The binder covers a surface of a DUF3303 domain-containing protein from Alphaproteobacteria where helices and their adjoining loops expose a mixture of aromatic, aliphatic and charged side chains. The binder is a nanobody of 115 residues.

Target sequence: MLYHLKYVLYDDKKLAAQEYYKNMTQEERDGEFPEGVTKIARVHNSASGYGYVIVDAESHEKLHGFMMSWAPMCTFPQVEAMIDDEGLLKVI

Starting nanobody: EVQLVESGGGLVQAGESLRLSCAASGSLLGYIEVGWYRQPPGKQREGVAAINMFGKTKYAESVKGRFAISKANAKNTVYLQMNSLRPEDTAVYYCKVETLENEYWGQGTQVTVSS

Predicted complex (target, then binder):
Amino acid sequence: MLYHLKYVLYDDKKLAAQEYYKNMTQEERDGEFPEGVTKIARVHNSASGYGYVIVDAESHEKLHGFMMSWAPMCTFPQVEAMIDDEGLLKVI
Amino acid sequence: EVQLVESGGGLVQAGESLRLSCAASGSLLGYIEVGWYRQPPGKQREGVAAINMFGKTKYAESVKGRFAISKANAKNTVYLQMNSLRPEDTAVYYCKVETLENEYWGQGTQVTVSS
């Protein structure tokens, strides 16, 4: 199931969150997306401290587990269910 | 302010197991990392095991395969399972939690492993 997410870093923690991400080891980066959640794309507005991620998640529970793992750094004010071109053709 | 209370330390024989617990006064979801450190007699405090906000674990080389860190978010508790204990594991064990900007420590619990 495809989801389009907006993340927003906490206003008072943007630079601290960005520094933490910069210093993550490759092993830590490999753990960013848990089992059942696959990153399709992620883009950042670094100056404003927000961005967008498209994920493929097996379930709502796994999607929420992913979002909650980021609770130290950000909120997700937009969580939208999406379909790709193949999915679109099935419902129109 | 965060309060951390370690428990489960004690005196054991070499080869035995212990499980340490660290109860946090608040939610573990606010921490980028939670972990265990130890201070052997007459030595500097050293890292033992940690688990980050994504659930990724890391271990000191000296404890890999013998120790396992875990957490129970529902109980606000971090655990250290210590198997196949050796006399060189004798230390005061400290729980530590980190936010993006601060770190907090427990009071420590003594682990003594006799040969």

All structures here are predicted, and every outcome is computed from their interfaces rather than measured. Numbering runs sequentially along each chain, not by an antibody scheme. Target residues are labelled as such, and all others belong to the nanobody.

At the start, I32 in CDR1 rests on target Y20 and P72. In CDR2, M53 lies against target W70, P72 and M73, F54 against target M24, G31, E32 and W70, and K56 against target E27. L100 in CDR3 covers target K13, A16, A17, Y20 and M73. This design is the current lead as the trials begin.

## Trial 1: positions 32 and 101

With I32->L + E101->D, the modelled interaction gets stronger. L32 keeps target Y20 and P72 and also reaches target M73. E101 only grazed target D12 and A16, whereas the shorter D101 forms a salt bridge with target K13. L100 loses target Y20, and K56 gains target E28. Either the added packing or the charge pair could explain the gain, and both edits enter the current lead.

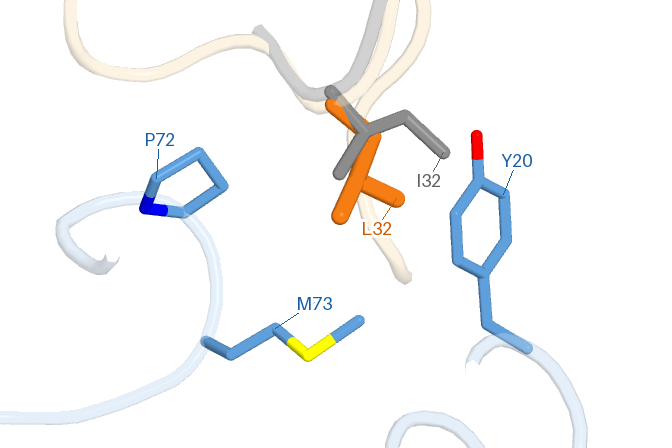
I32->L beside target Y20, P72 and M73, with the old side chain gray, the new one orange and the target's residues blue. The close-ups each come from a single predicted structure, whose polar contacts are dashed; some don't hold up in repeat predictions, and the text doesn't count them.

## Trial 2: position 52

N52->K is expected to hurt binding. In CDR2, N52 hydrogen-bonds to the backbone of target E28, while lysine merely lies against that residue. The salt bridge from K58 to target E28 also disappears, as does the contact of F54 with target R29. Although a positive charge seems suited to an acidic patch, the compact amide probably positions the loop better. N52 stays.

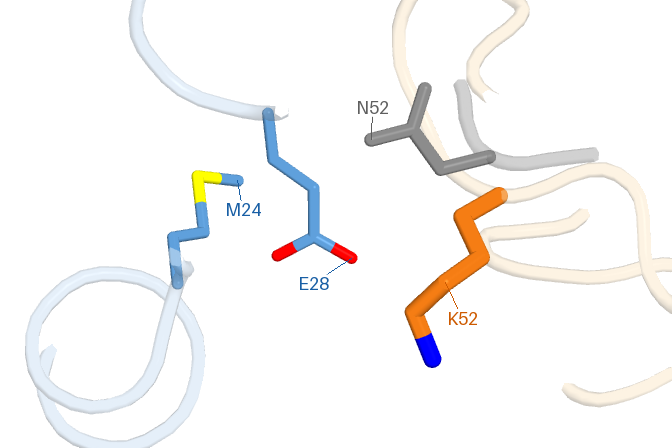
N52->K with target M24 and E28.

## Trial 3: position 58

K58->N makes the nanobody much less likely to bind, by the model. Shorter and neutral, asparagine cannot replace the salt bridge to target E28 and finds no steady partner. The N52 hydrogen bond goes too, and F54 and K56 each lose some packing. This suggests that K58 steadies the surrounding part of CDR2, and it is retained.

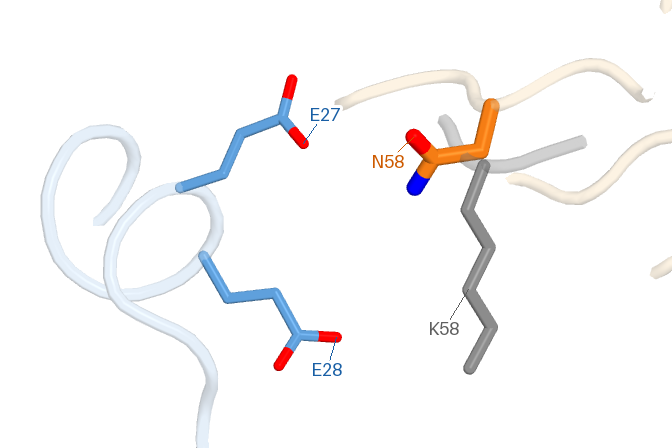
K58->N with target E27 and E28.

## Trial 4: positions 54, 100 and 101

After F54->I + L100->W + D101->G, the modelled interaction is far weaker. The variant has no reliable pose, so its contacts are unknown. The edits remove an aromatic ring from CDR2, add bulk near target A16 and A17, and delete the charge paired with target K13. Any of these could be responsible, and none is kept.

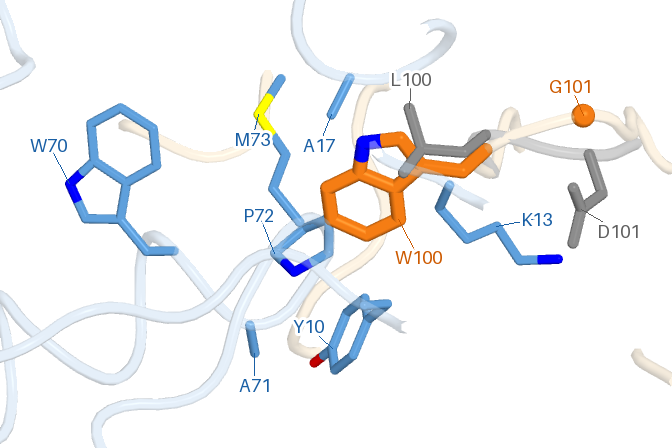
L100->W + D101->G, laid onto the earlier design's pose, with target Y10, K13, A17, W70, A71, P72 and M73.

## Trial 5: positions 29, 55 and 56

L29->F + G55->N + K56->N is expected to hurt binding badly. F29 turns a glancing CDR1 contact with target M68 into packing, but N56 only brushes the target's E27 to G31 stretch, where lysine lay snugly. Position 55 has no steady contact before or after, though replacing glycine may strain the turn. N52 and K58 both lose their bonds to target E28, so a disturbed CDR2 is a plausible cause. The current lead stands.

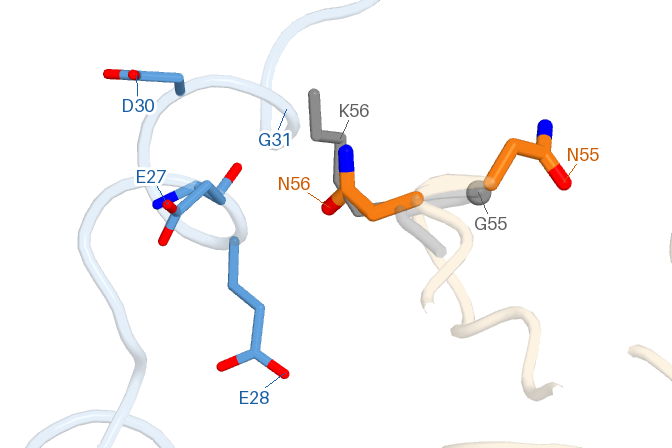
G55->N + K56->N with target E27, E28, D30 and G31.

## Trial 6: position 30

G30->R leaves the design more likely to bind, by the model. Both glycine and arginine make only faint contact with target P72 from CDR1, and K56 loses its packing on target E28. The contacts do not explain the gain. R30 joins the current lead.

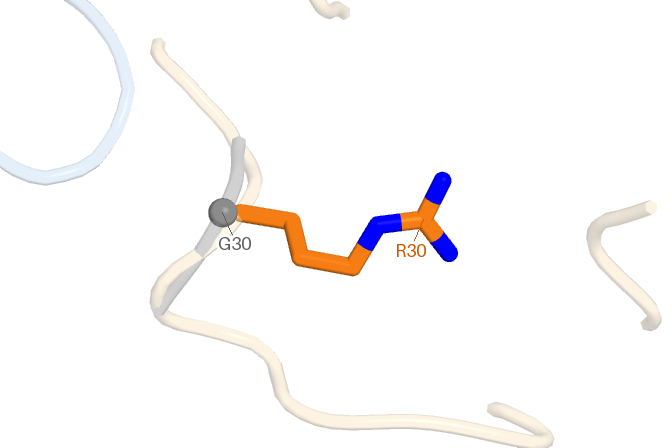
G30->R, with no target residue close enough to be drawn.

## Trial 7: positions 29, 56 and 99

The modelled interaction gets stronger with L29->Y + K56->H + T99->D. Y29 settles on target M68, which leucine hardly touched. K56 lay along target D30 and G31, while H56 packs on target E27 and E28 and hydrogen-bonds to the backbone of the former. Position 99 in CDR3 has no steady contact in either form. The new packing and hydrogen bond may both contribute, but their effects cannot be separated. All three edits are carried forward.

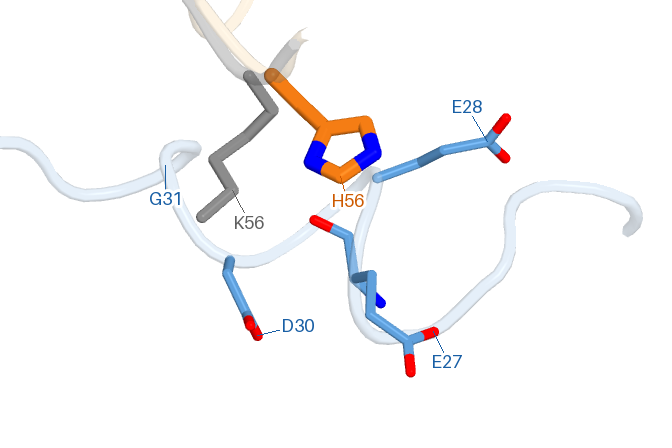
K56->H with target E27, E28, D30 and G31.

## Trial 8: positions 33 and 56

E33->M + H56->Y leaves predicted binding about the same. Position 33 in CDR1 just skims target Y20 with either side chain. Y56 still packs on target E27 and E28 but lacks the backbone hydrogen bond. That bond therefore looks dispensable, unless M33 offsets its loss. The current lead keeps E33 and H56.

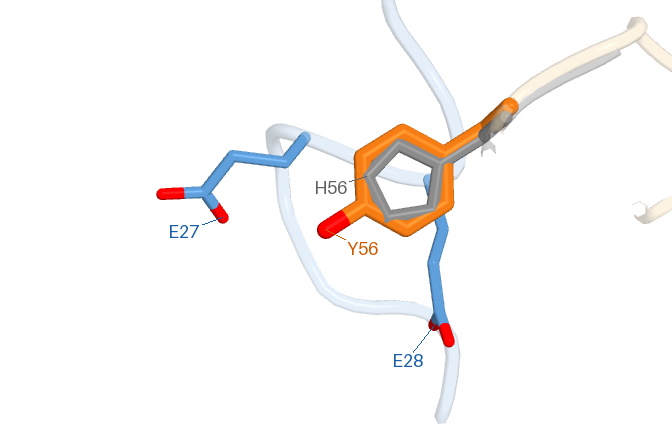
H56->Y with target E27 and E28.

## Trial 9: positions 29, 30 and 100

With Y29->F + R30->G + L100->V, the modelled interaction weakens sharply. The partners do not change: F29 packs on target M68, G30 grazes target P72, and V100 covers target K13, A16 and A17. Undoing the earlier arginine edit may contribute, as may a looser fit of valine, but the contacts single out no cause. The edits are dropped.

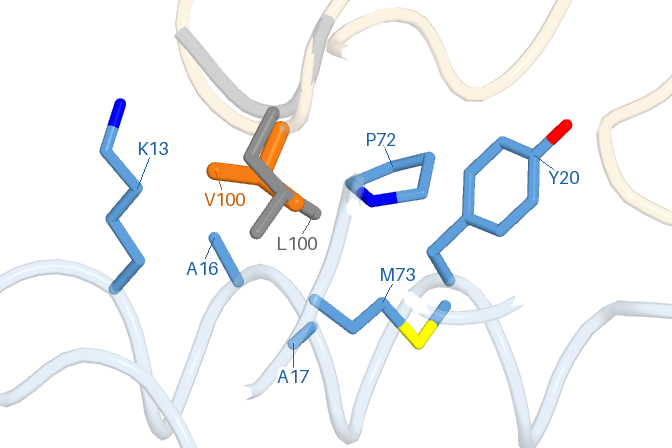
L100->V with target K13, A16, A17, Y20, P72 and M73.

## Trial 10: positions 32 and 53

L32->I + M53->R is much less likely to bind, by the model. I32 gives up target M73. R53 keeps target W70 and M73 and hydrogen-bonds to the backbone of target S69, but loses target P72. N52 and H56 lose their backbone hydrogen bonds. A charged group may fit poorly on this hydrophobic patch, although the change at 32 could share the blame. Neither edit is adopted.

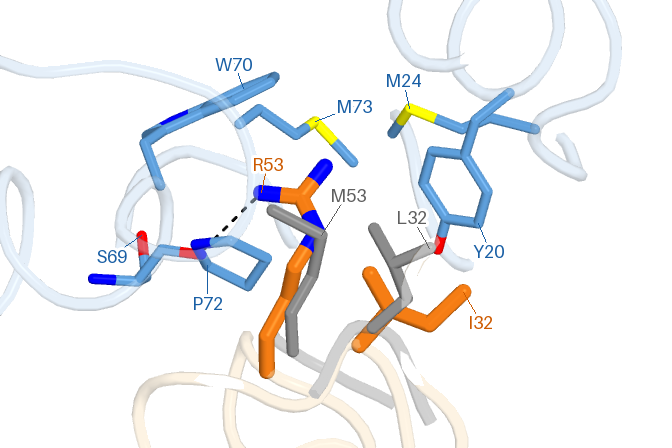
L32->I + M53->R with target Y20, M24, S69, W70, P72 and M73.

## Trial 11: positions 29 and 100

Y29->W + L100->Q is expected to hurt binding severely. The model cannot place this variant with confidence. Tryptophan may be too large beside target M68, or a polar amide may suit target A16 and A17 less well than leucine does. The current lead is unchanged.

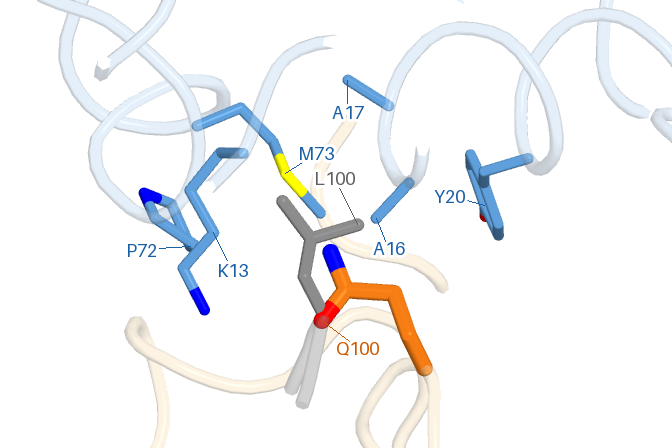
L100->Q with target K13, A16, A17, Y20, P72 and M73.

## Trial 12: position 31

Under Y31->Q, the modelled interaction gets weaker. Either residue has only marginal contact with target P72, and R30 even gains packing on target Y10. Tyrosine may help shape CDR1, but the contacts leave the loss unexplained. Y31 remains.

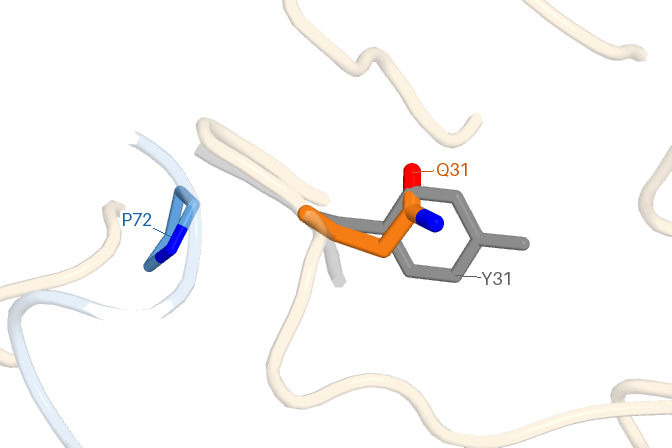
Y31->Q with target P72.

## Trial 13: positions 31 and 54

Y31->W + F54->I makes binding far less likely, by the model. W31 stays at the fringe of target P72. Phenylalanine spanned target M24, R29, G31, E32 and W70, whereas isoleucine meets only target E28 and W70. N52 trades its backbone bond for a different hydrogen bond to target E28, and the H56 hydrogen bond and K58 salt bridge vanish. The contact changes point toward position 54, though W31 may also matter. Both edits are set aside.

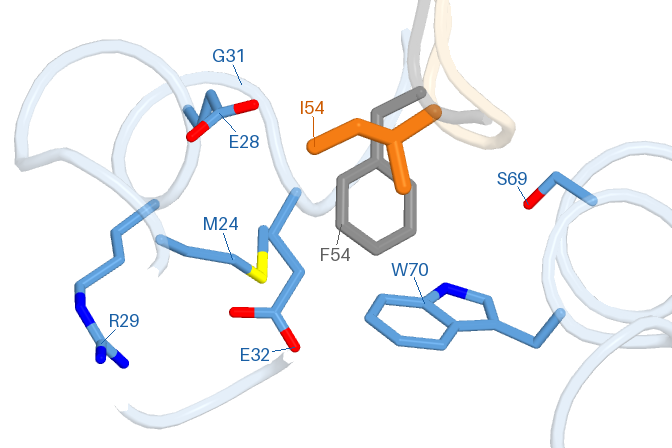
F54->I with target M24, E28, R29, G31, E32, S69 and W70.

## Trial 14: positions 53 and 54

M53->S + F54->G gives a far weaker modelled interaction. No dependable pose emerges. Both residues lay against target W70, and shrinking them together probably removes too much hydrophobic surface to seat CDR2. The current lead keeps both.

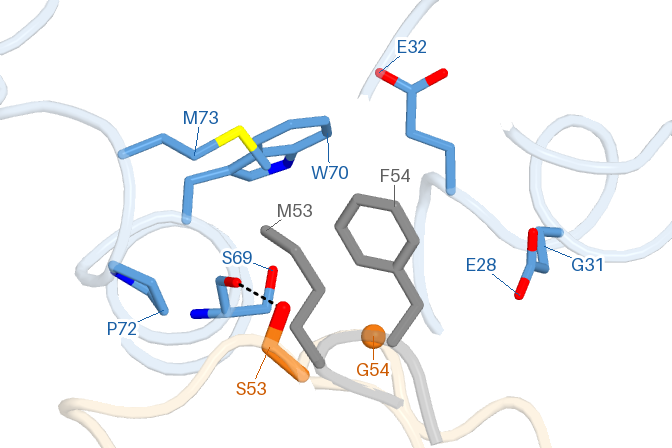
M53->S + F54->G with target E28, G31, E32, S69, W70, P72 and M73.

## Trial 15: position 56

H56->R is expected neither to help nor to hurt. Arginine preserves the hydrogen bond to the backbone of target E27 and lies along target E28, D30 and G31. It forms no salt bridge despite these acidic neighbours, which may be why the added charge brings no gain. H56 stays.

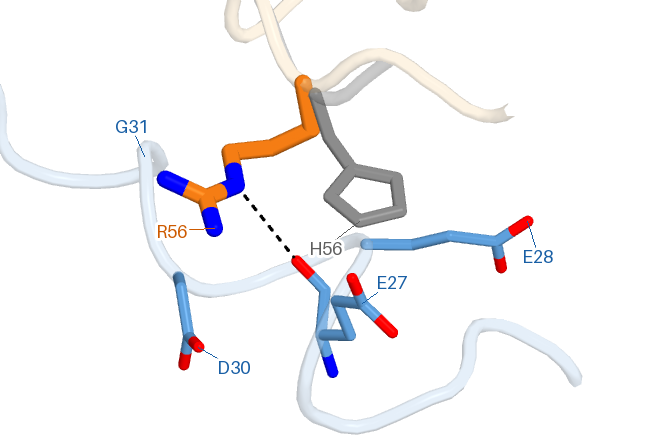
H56->R with target E27, E28, D30 and G31.

## Trial 16: positions 30, 54 and 100

The modelled interaction gets much weaker with R30->S + F54->Q + L100->A. The pose is too uncertain for contacts to be read. The variant loses R30, swaps the ring by target M24 and W70 for a polar amide, and trims the side chain covering target A16 and A17. The individual costs are unknown, and nothing is carried forward.

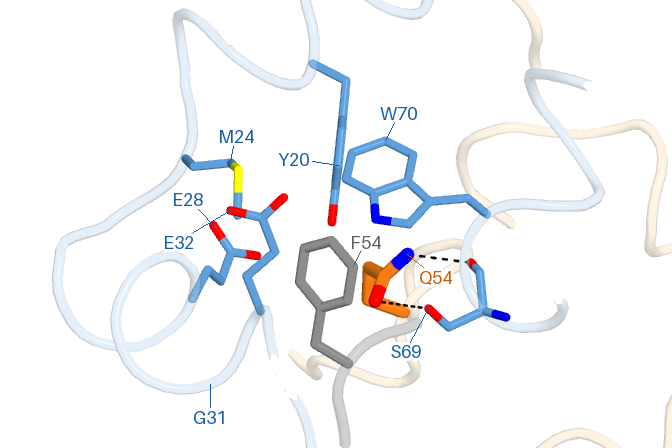
F54->Q with target Y20, M24, E28, G31, E32, S69 and W70.

## Trial 17: position 54

F54->V is expected to hurt binding greatly. Valine touches target M24, E28, G31 and W70 but misses target R29 and E32. As with isoleucine, the backbone bonds of N52 and H56 and the K58 salt bridge are lost. Because this edit comes alone, it implicates position 54 directly: the broad, flat ring seems to hold CDR2 in a way that a small branched side chain cannot. F54 is retained.

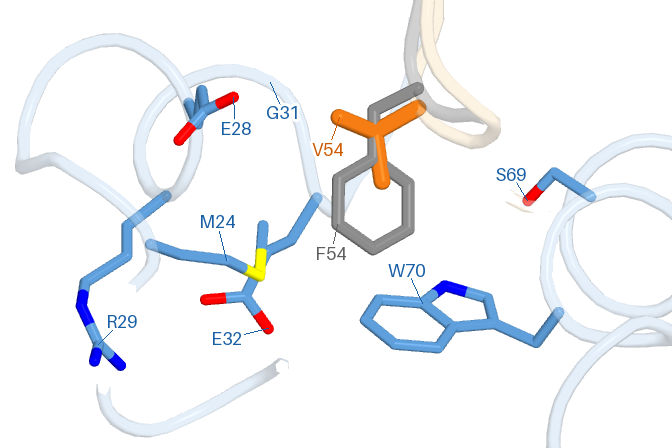
F54->V with target M24, E28, R29, G31, E32, S69 and W70.

## The best design and what the target favors

The best design is the one from trial 7, carrying L29->Y + G30->R + I32->L + K56->H + T99->D + E101->D. Its predicted interface is confident, and by the model it is far more likely to bind than the starting nanobody.

Final nanobody: EVQLVESGGGLVQAGESLRLSCAASGSLYRYLEVGWYRQPPGKQREGVAAINMFGHTKYAESVKGRFAISKANAKNTVYLQMNSLRPEDTAVYYCKVEDLDNEYWGQGTQVTVSS

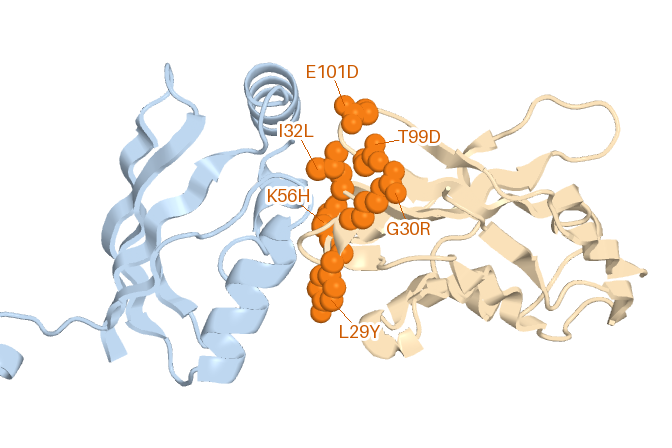
The whole final complex, with the target pale blue, the binder pale orange and the side chains that differ from the start as orange spheres.

The predictions favor a CDR2 that combines hydrophobic packing with well-placed polar groups. Single edits support phenylalanine at 54 against target M24 and W70, a compact amide at 52 for the backbone of target E28, and lysine at 58 for that residue's charge. Position 56 is more tolerant, with histidine, arginine and apparently tyrosine faring alike.

Combined edits give less certain support to hydrophobic M53 and L32 around target P72 and M73, Y29 on target M68, and a medium-sized aliphatic L100 over target A16 and A17, with acidic D101 facing target K13. R30 and Y31 are also favored, for reasons their contacts do not reveal.

The predictions argue against shrinking F54, putting charge at 53, or replacing L100 with bulkier, smaller or polar residues, though the last two changes appear only alongside other edits. Above all, they disfavor edits that undo the bonds to target E28, even when new contacts appear elsewhere.